The target is an archaeal ferrous iron transporter FeoA-like domain-containing protein.

Target sequence: MKEKPIPLTQLPTNQRGKIISLDGGQGFKRRLRVMGIKEGQIIKIVTKQPFRGPITIAVFGCQMTLGRGMADKITVEVI

Starting nanobody, numbered sequentially along the chain: QVQLVESGGGLVQAEGSLRLSCLVSGDISDNYLAGWYRQAPGKQREFVARITGEGRISYADSVRGRFTISKDNSKKTLYLQMGSLQPEDTAVYYCRLLNLGTYWGQGTQVTVSS

A model of the two together, with the target as the first chain:
Amino acid sequence: MKEKPIPLTQLPTNQRGKIISLDGGQGFKRRLRVMGIKEGQIIKIVTKQPFRGPITIAVFGCQMTLGRGMADKITVEVI
Amino acid sequence: QVQLVESGGGLVQAEGSLRLSCLVSGDISDNYLAGWYRQAPGKQREFVARITGEGRISYADSVRGRFTISKDNSKKTLYLQMGSLQPEDTAVYYCRLLNLGTYWGQGTQVTVSS
């Protein structure tokens, strides 16, 4: 039985996840996809700032930073 | 370097209970994901329960309502309380920790007899 996916915010630093869903409206999803964040993509957590600060991820070797609110709406399967 | 040591396995009658412990030693952060997996003879290793550093918990459908995962950060210990055990729960149970790396324990045998 497959593990239940988790919000991106729960994926530990240096771990990788496969994006399963983007849990927002169409505008939110469109903005994320322009940034290269879409279902099926493999991402890695690079850093997490303290006190629920921003999370830096790597997608195809490019790094980007997401607020915890946005990251909470990204669901990943741990790989 | 992180090491995981499971304990608490054994032989128990159906409908019985066991509590598994996983002692975590070495350097860890609060940014982790920890859980229990099991492997029955001839089957693939399967997910049982998971807890994040922030305290979010997930269970496999087959154990929901019967098993409880918990942690004691001061003792660096992960627990699995297993209740209403059935012969189908017989397996080697493994502790796993994800932080900067991925770590597995050596496993503890749980055998449920009718």
């Amino acid at each position: 039985m497959k593990e239940k996916p988790i919000p991106l915010t729960q994926l530990p630093t240096n771990q990788r996840g496969k994006i399963i869903s983007l849990d927002g409206g169409q505008g939110f999803k469109r903005r994320l996809r322009v940034m290269g964040i879409k279902e099926g993509q493999i991402i890695k957590i690079v850093t997490k700032q303290p006190f629920r600060g921003p999370i830096t991820i790597a997608v195809f070797g490019c790094q980007m930073t997401l607020g915890r609110g946005m990251a909470d709406k990204i669901t990943v399967e741990v790989i | 370097q992180v090491q995981l040591v499971e304990s608490g396995g054994g032989l128990v009658q159906a409908e019985g209970s066991l509590r598994l412990s996983c002692l975590v030693s070495g350097d860890i952060s609060d940014n982790y994901l920890a859980g229990w997996y099991r492997q029955a003879p001839g089957k693939q290793r399967e997910f049982v329960a998971r807890i994040t550093g922030e305290g979010r918990i997930s269970y496999a459908d087959s154990v929901r309502g019967r098993f409880t995962i918990s942690k004691d950060n001061s003792k660096k210990t992960l627990y699995l309380q297993m209740g209403s055990l059935q012969p189908e729960d017989t397996a080697v149970y493994y502790c796993r920790l994800l932080n900067l790396g991925t770590y597995w324990g050596q496993g503890t045998q749980v055998t449920v007899s009718s």

All structures and binding effects here are predicted by computation, not measured.

## Design 1: Ala34Ile

We begin in the binder's CDR1 with Ala34Ile, which is predicted to be neutral. Neither side chain makes steady contact with the target, and the starting nanobody remains the running best.

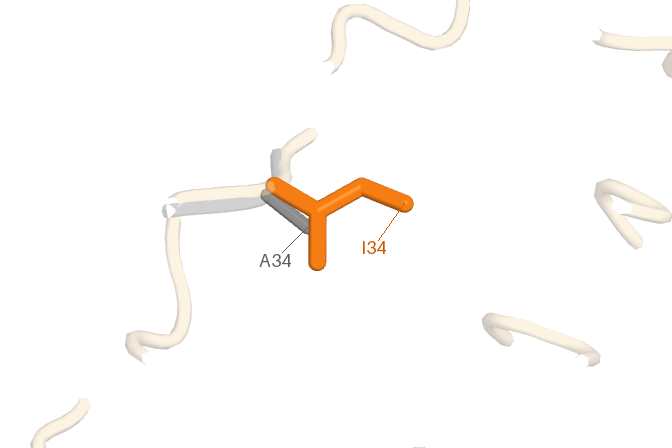
Ala34Ile, with the old side chain gray and the new one orange; target residues, blue in these close-ups, are too distant to appear. Throughout, dashed lines are the polar contacts of just the one model drawn; the text counts only contacts that most of the models share.

## Design 2: Gly55Asp+Ser58Asp

With Gly55Asp+Ser58Asp in CDR2, predicted affinity increases greatly. Neither position steadily touches the target, before or after. However, the binder's Arg50 now packs against target Lys4 and Ile6 and hydrogen-bonds to the backbone of Pro5. The benefit may be indirect, and we cannot assign it to either aspartate. This becomes the running best.

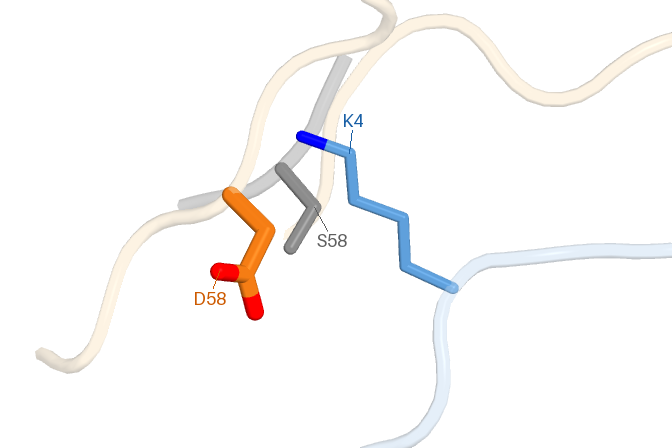
Ser58Asp beside target Lys4.

## Design 3: Leu98Ile

Leu98Ile, in CDR3, is predicted to be deleterious. Leucine packs against target Gln15, and isoleucine adds Pro12, but the binder's Arg50 loses the contacts it has just gained. Branching nearer the backbone may shift how the binder sits. We keep leucine.

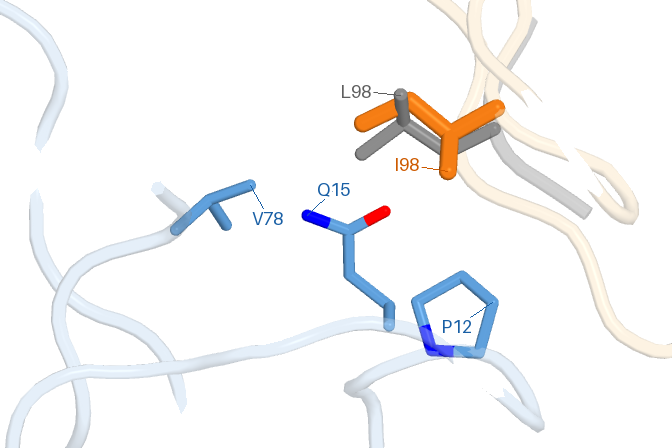
Leu98Ile with target Pro12, Gln15 and Val78.

## Design 4: Asn31Asp+Glu54Thr

Asn31Asp+Glu54Thr, spanning CDR1 and CDR2, leaves predicted affinity about the same. Asp31 retains asparagine's packing on target Pro12 and Lys48 and its hydrogen bond to Thr13, while adding a bond to Thr13's backbone and a salt bridge with Lys48. Thr54 still hydrogen-bonds to target Gln10 but gives up glutamate's salt bridges with Arg52 and Arg68. Gain and loss may cancel, and neither mutation is kept.

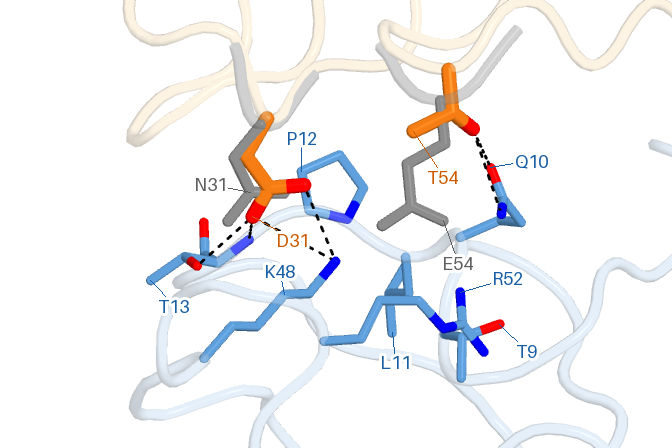
Asn31Asp+Glu54Thr near target Gln10, Pro12, Thr13, Lys48 and Arg52.

## Design 5: Leu33Asn+Leu98Gln

For Leu33Asn+Leu98Gln, in CDR1 and CDR3, the predicted effect is strongly negative. The leucines rest against target Pro12 and Gln15 respectively, whereas the variant has no reliable binding pose. Polar amides may be poor substitutes for this hydrophobic packing.

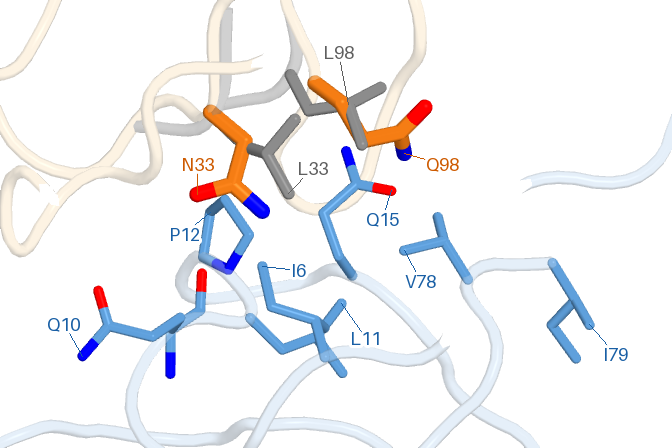
Leu33Asn+Leu98Gln laid onto the earlier design's pose, near target Pro12, Gln15 and Val78.

## Design 6: Tyr59Met+Leu100Ile

The modelled interface deteriorates with Tyr59Met+Leu100Ile. In CDR2, Met59 makes a backbone hydrogen bond to target Lys4, which tyrosine only grazes. In CDR3, Ile100 keeps the backbone bond to target Asn14, but its packing moves from Thr13 to Asn14. These contacts do not clearly explain the decline.

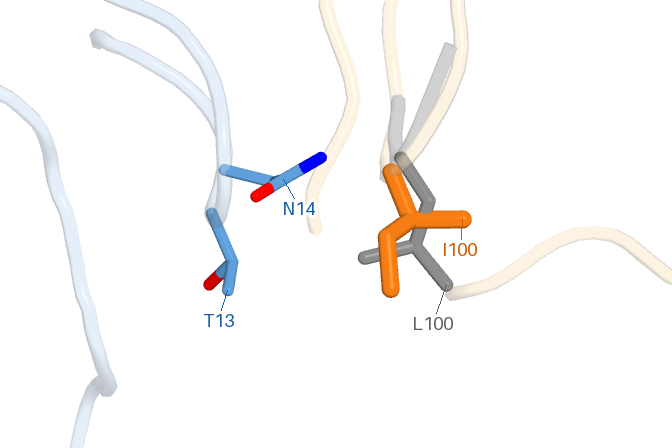
Leu100Ile with target Thr13 and Asn14.

## Design 7: Glu54Gly+Leu98Ile

Glu54Gly+Leu98Ile is expected to be a much weaker binder, and its placement on the target is uncertain. Glycine removes the side chain that engages target Gln10, Arg52 and Arg68. Since Leu98Ile alone costs less, losing the glutamate probably adds to the damage.

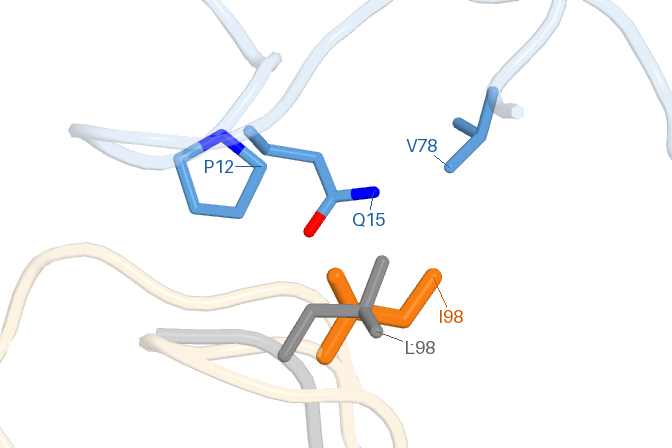
Leu98Ile near target Pro12, Gln15 and Val78.

## Design 8: Arg56Leu

Arg56Leu, in CDR2, has essentially no predicted effect. Leucine packs against target Pro7 and Gln10 just as arginine does, suggesting that the positive charge is dispensable. Design 2 remains the running best.

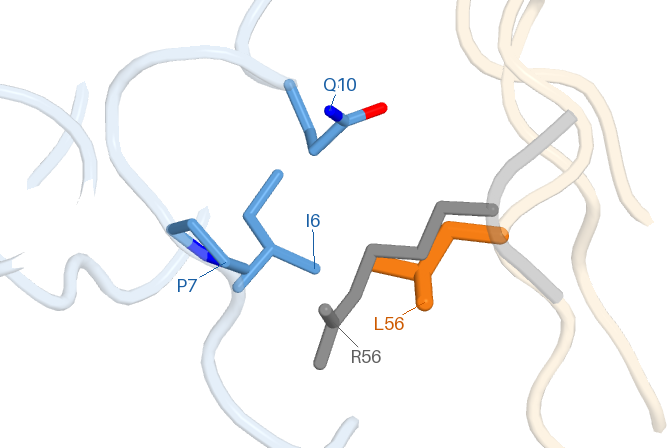
Arg56Leu with target Ile6, Pro7 and Gln10.

## Design 9: Ala34Ile

Ala34Ile returns, now alongside the two aspartates, and the modelled interface improves. Position 34 still has no steady target contact. Yet the binder's framework engages target Lys2: Arg45 and Phe47 form backbone-to-backbone hydrogen bonds with it, and Glu46 packs against it. Binder Arg50 meanwhile loses its salt bridge to target Glu3.

The larger side chain may adjust the nanobody's internal packing, with a benefit that depends on the surrounding sequence. This is our new running best.

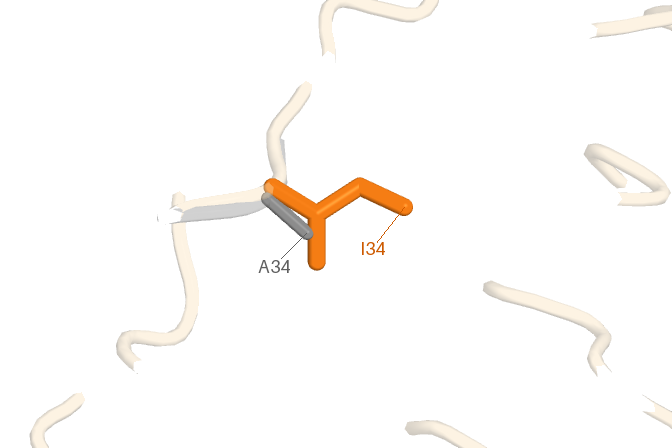
Ala34Ile, with no target residue near enough to draw.

## Design 10: Glu54Thr

With Glu54Thr alone, predicted affinity decreases. Glutamate hydrogen-bonds to target Gln10 and pairs with Arg52 and Arg68; the short, uncharged threonine merely brushes Gln10. This supports the idea that Asp31 offsets a loss in design 4, although the backgrounds differ.

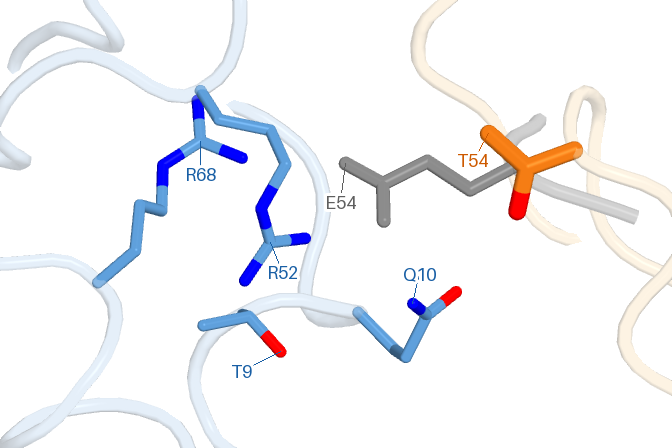
Glu54Thr with target Gln10, Arg52 and Arg68.

## Design 11: Arg56Ser+Asn99Ser

Arg56Ser+Asn99Ser is predicted to be neutral. Ser56 gives up most of arginine's packing on target Pro7 and Gln10, while Ser99, in CDR3, preserves a backbone hydrogen bond to target Gln15. Elsewhere, binder Asp58 gains a salt bridge with target Lys4, but binder Thr52 and Glu54 lose their hydrogen bonds to Gln10. The changes may balance, and we stay with design 9.

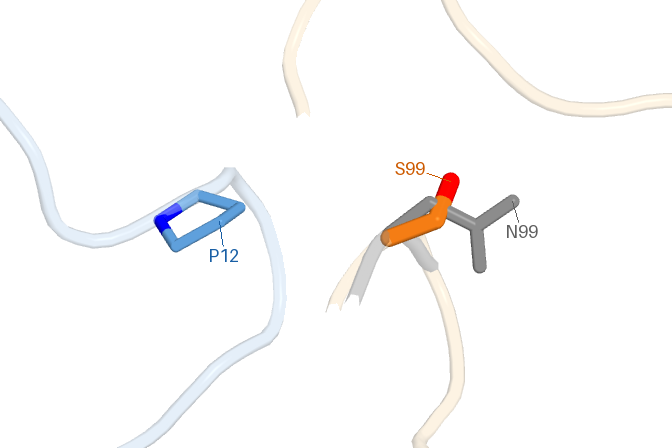
Asn99Ser near target Pro12.

## Design 12: Leu33Trp+Arg56Ile

Predicted affinity decreases sharply with Leu33Trp+Arg56Ile. Trp33 still packs on target Pro12, and Ile56 keeps Gln10 but loses Pro7. Binder Arg50 and Thr52 also lose hydrogen bonds to the target. Because position 56 tolerates other replacements, the bulky tryptophan is a plausible cause, though it is not tested alone.

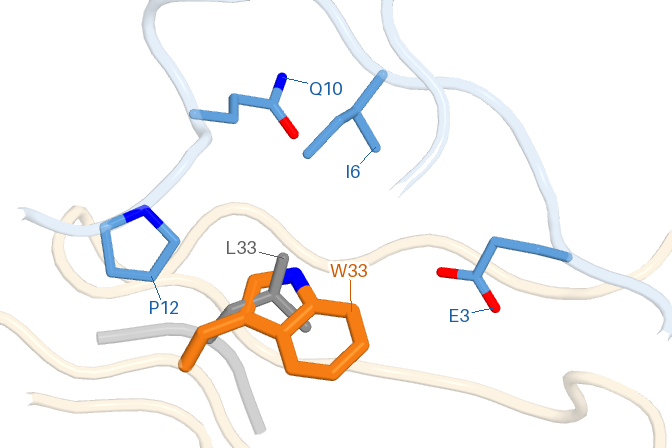
Leu33Trp with target Glu3, Ile6, Gln10 and Pro12.

## Design 13: Leu33Val+Arg50Ser

Leu33Val+Arg50Ser is predicted to be highly deleterious, and no dependable pose emerges. Valine shortens the side chain touching target Pro12. Serine, in CDR2, likely cannot reproduce arginine's long reach to the backbone of target Lys4 and Pro5, or its packing on Ile6. Either change could be responsible.

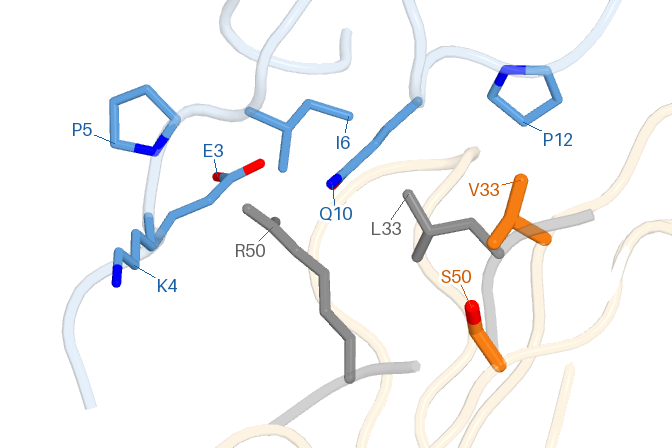
Leu33Val+Arg50Ser near target Lys4, Pro5, Ile6 and Pro12.

## Design 14: Glu54Asn+Thr102Ser

The predicted effect of Glu54Asn+Thr102Ser is negative. Asn54 loses both salt bridges to the target's arginines and hardly reaches Gln10. In CDR3, Ser102 loses threonine's hydrogen bond to target Gln15. Both mutations remove polar contacts, so both may contribute.

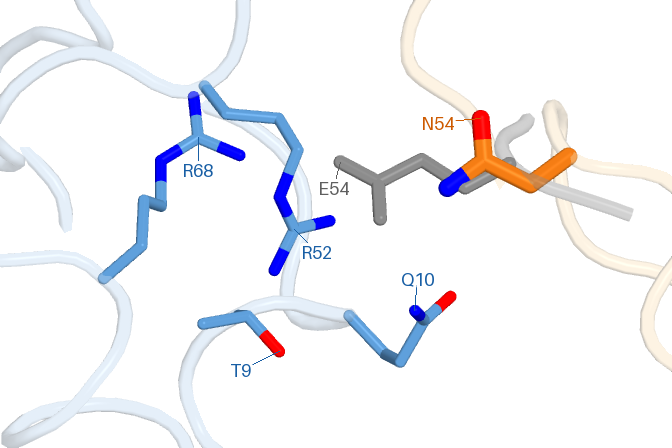
Glu54Asn with target Gln10, Arg52 and Arg68.

## Design 15: Asn31Gln+Leu33Phe

With Asn31Gln+Leu33Phe in CDR1, the modelled interface deteriorates severely. Gln31 loses asparagine's hydrogen bonds to target Thr13 and Lys48, perhaps because the extra carbon misplaces its amide. Phe33 touches target Ile6 as well as Pro12, but that added packing does not rescue the pair.

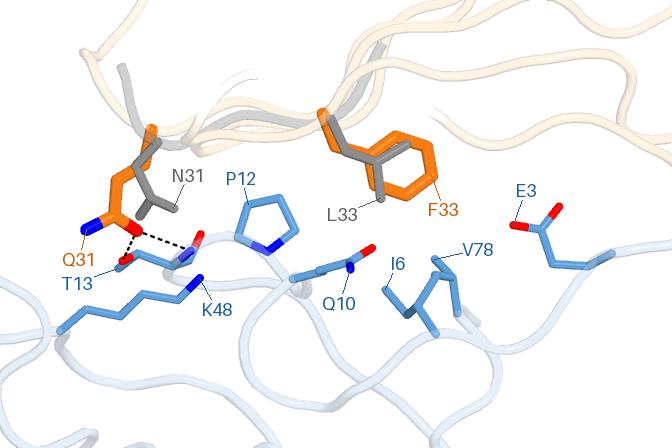
Asn31Gln+Leu33Phe near target Ile6, Pro12, Thr13 and Lys48.

## Design 16: Asn31Gln+Leu33His

Asn31Gln+Leu33His is expected to be a far weaker binder too. This time there is no trustworthy pose to inspect. A longer amide and a polar ring may fit poorly where asparagine and leucine meet target Pro12, but we cannot separate their effects.

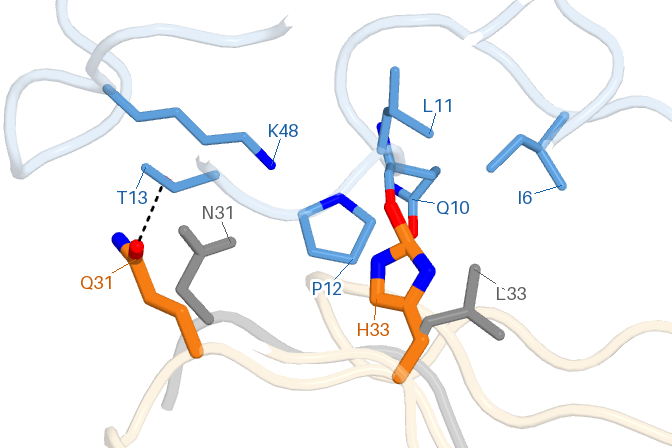
Asn31Gln+Leu33His near target Pro12, Thr13 and Lys48.

## Design 17: Asn31Phe+Leu100Ile

For Asn31Phe+Leu100Ile, predicted affinity decreases steeply, and the pose is again unresolved. Phenylalanine's ring cannot supply asparagine's hydrogen bonds to target Thr13 and Lys48. Isoleucine may also disturb leucine's packing on Thr13, as it does in design 6.

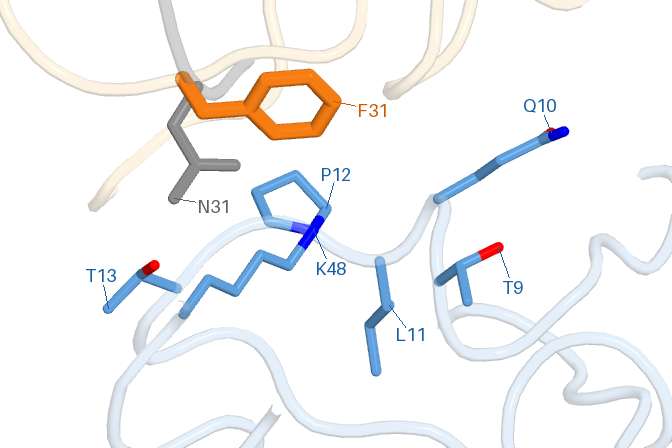
Asn31Phe near target Pro12, Thr13 and Lys48.

## Design 18: Leu98His

Leu98His has a large negative predicted effect. Histidine keeps leucine's packing on target Gln15 and Val78 and even adds a hydrogen bond to Gln15. However, binder Asn99 loses its backbone bond to Gln15, and binder Arg50 loses its bond to target Pro5. As with isoleucine, a different shape here seems to disturb contacts elsewhere.

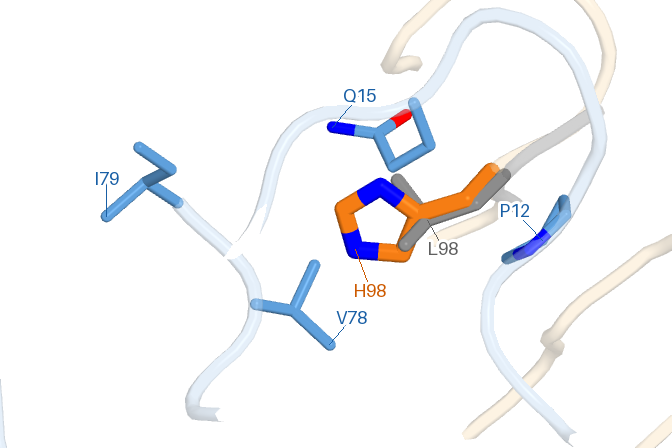
Leu98His with target Pro12, Gln15 and Val78.

## Design 19: Gly53Asp+Asn99Ser

Gly53Asp+Asn99Ser is predicted to be beneficial. Position 53, in CDR2, has no steady target contact either way, and Ser99 retains the backbone bond to target Gln15. Binder Asp58 gains a salt bridge with target Lys4 and binder Leu98 gains packing on Pro12, while a few contacts with target Glu3, Lys4 and Gln10 disappear. Both gains also occur in the neutral design 11, so they do not fully explain the result. Both mutations are carried forward.

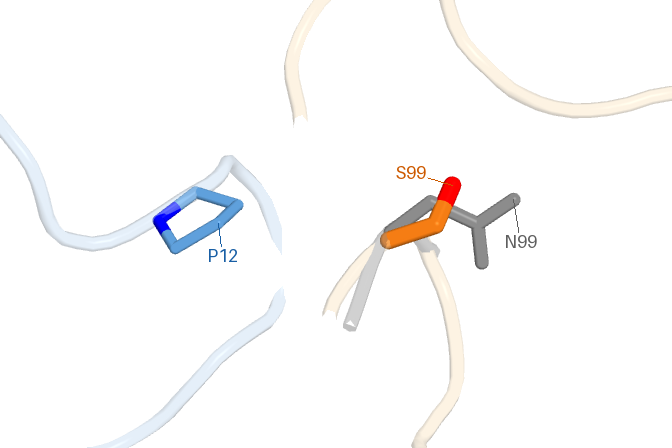
Asn99Ser beside target Pro12.

## The resulting nanobody

Design 19 is the best overall, carrying Ala34Ile+Gly53Asp+Gly55Asp+Ser58Asp+Asn99Ser. It has a confidently modelled interface and is expected to be a much stronger binder than the start.

Final sequence: QVQLVESGGGLVQAEGSLRLSCLVSGDISDNYLIGWYRQAPGKQREFVARITDEDRIDYADSVRGRFTISKDNSKKTLYLQMGSLQPEDTAVYYCRLLSLGTYWGQGTQVTVSS

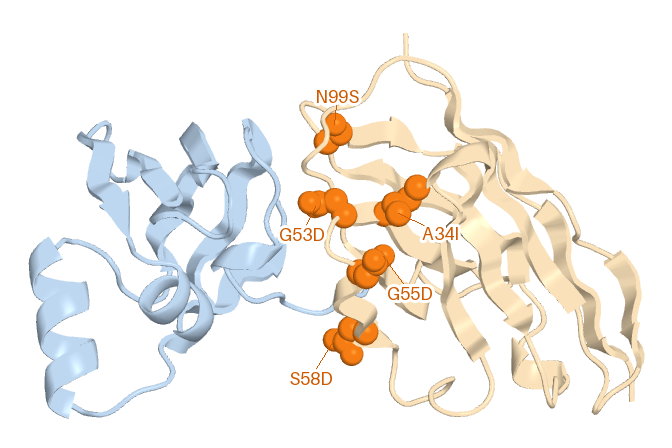
The final complex, with the target pale blue, the binder pale orange and the mutated side chains as orange spheres.

## What this target wants

The predictions favor leucines at binder positions 33 and 98, against the target surface formed by Ile6, Pro12, Gln15 and Val78. Beside them, binder position 31 appears to need a short polar side chain, asparagine or possibly aspartate, for target Thr13 and Lys48. Binder position 54 favors glutamate, whose length and charge suit target Arg52.

The target's N-terminal stretch is held by binder Arg50, by binder Tyr37 and Arg96 at target Glu3, by binder Asp58 at target Lys4, and by the framework backbone at target Lys2. Binder residues 99 to 102 hydrogen-bond to target Asn14 and Gln15, largely through backbone, with leucine and threonine best retained at 100 and 102. Added CDR2 aspartates, together with Ile34, are favored even though most make no direct contact, and position 56 is comparatively tolerant.

The predictions argue against isoleucine or histidine at binder position 98 and against short, uncharged residues at 54. They also discourage replacing Leu33, enlarging Asn31 or shortening Arg50, although those changes are only tested in pairs.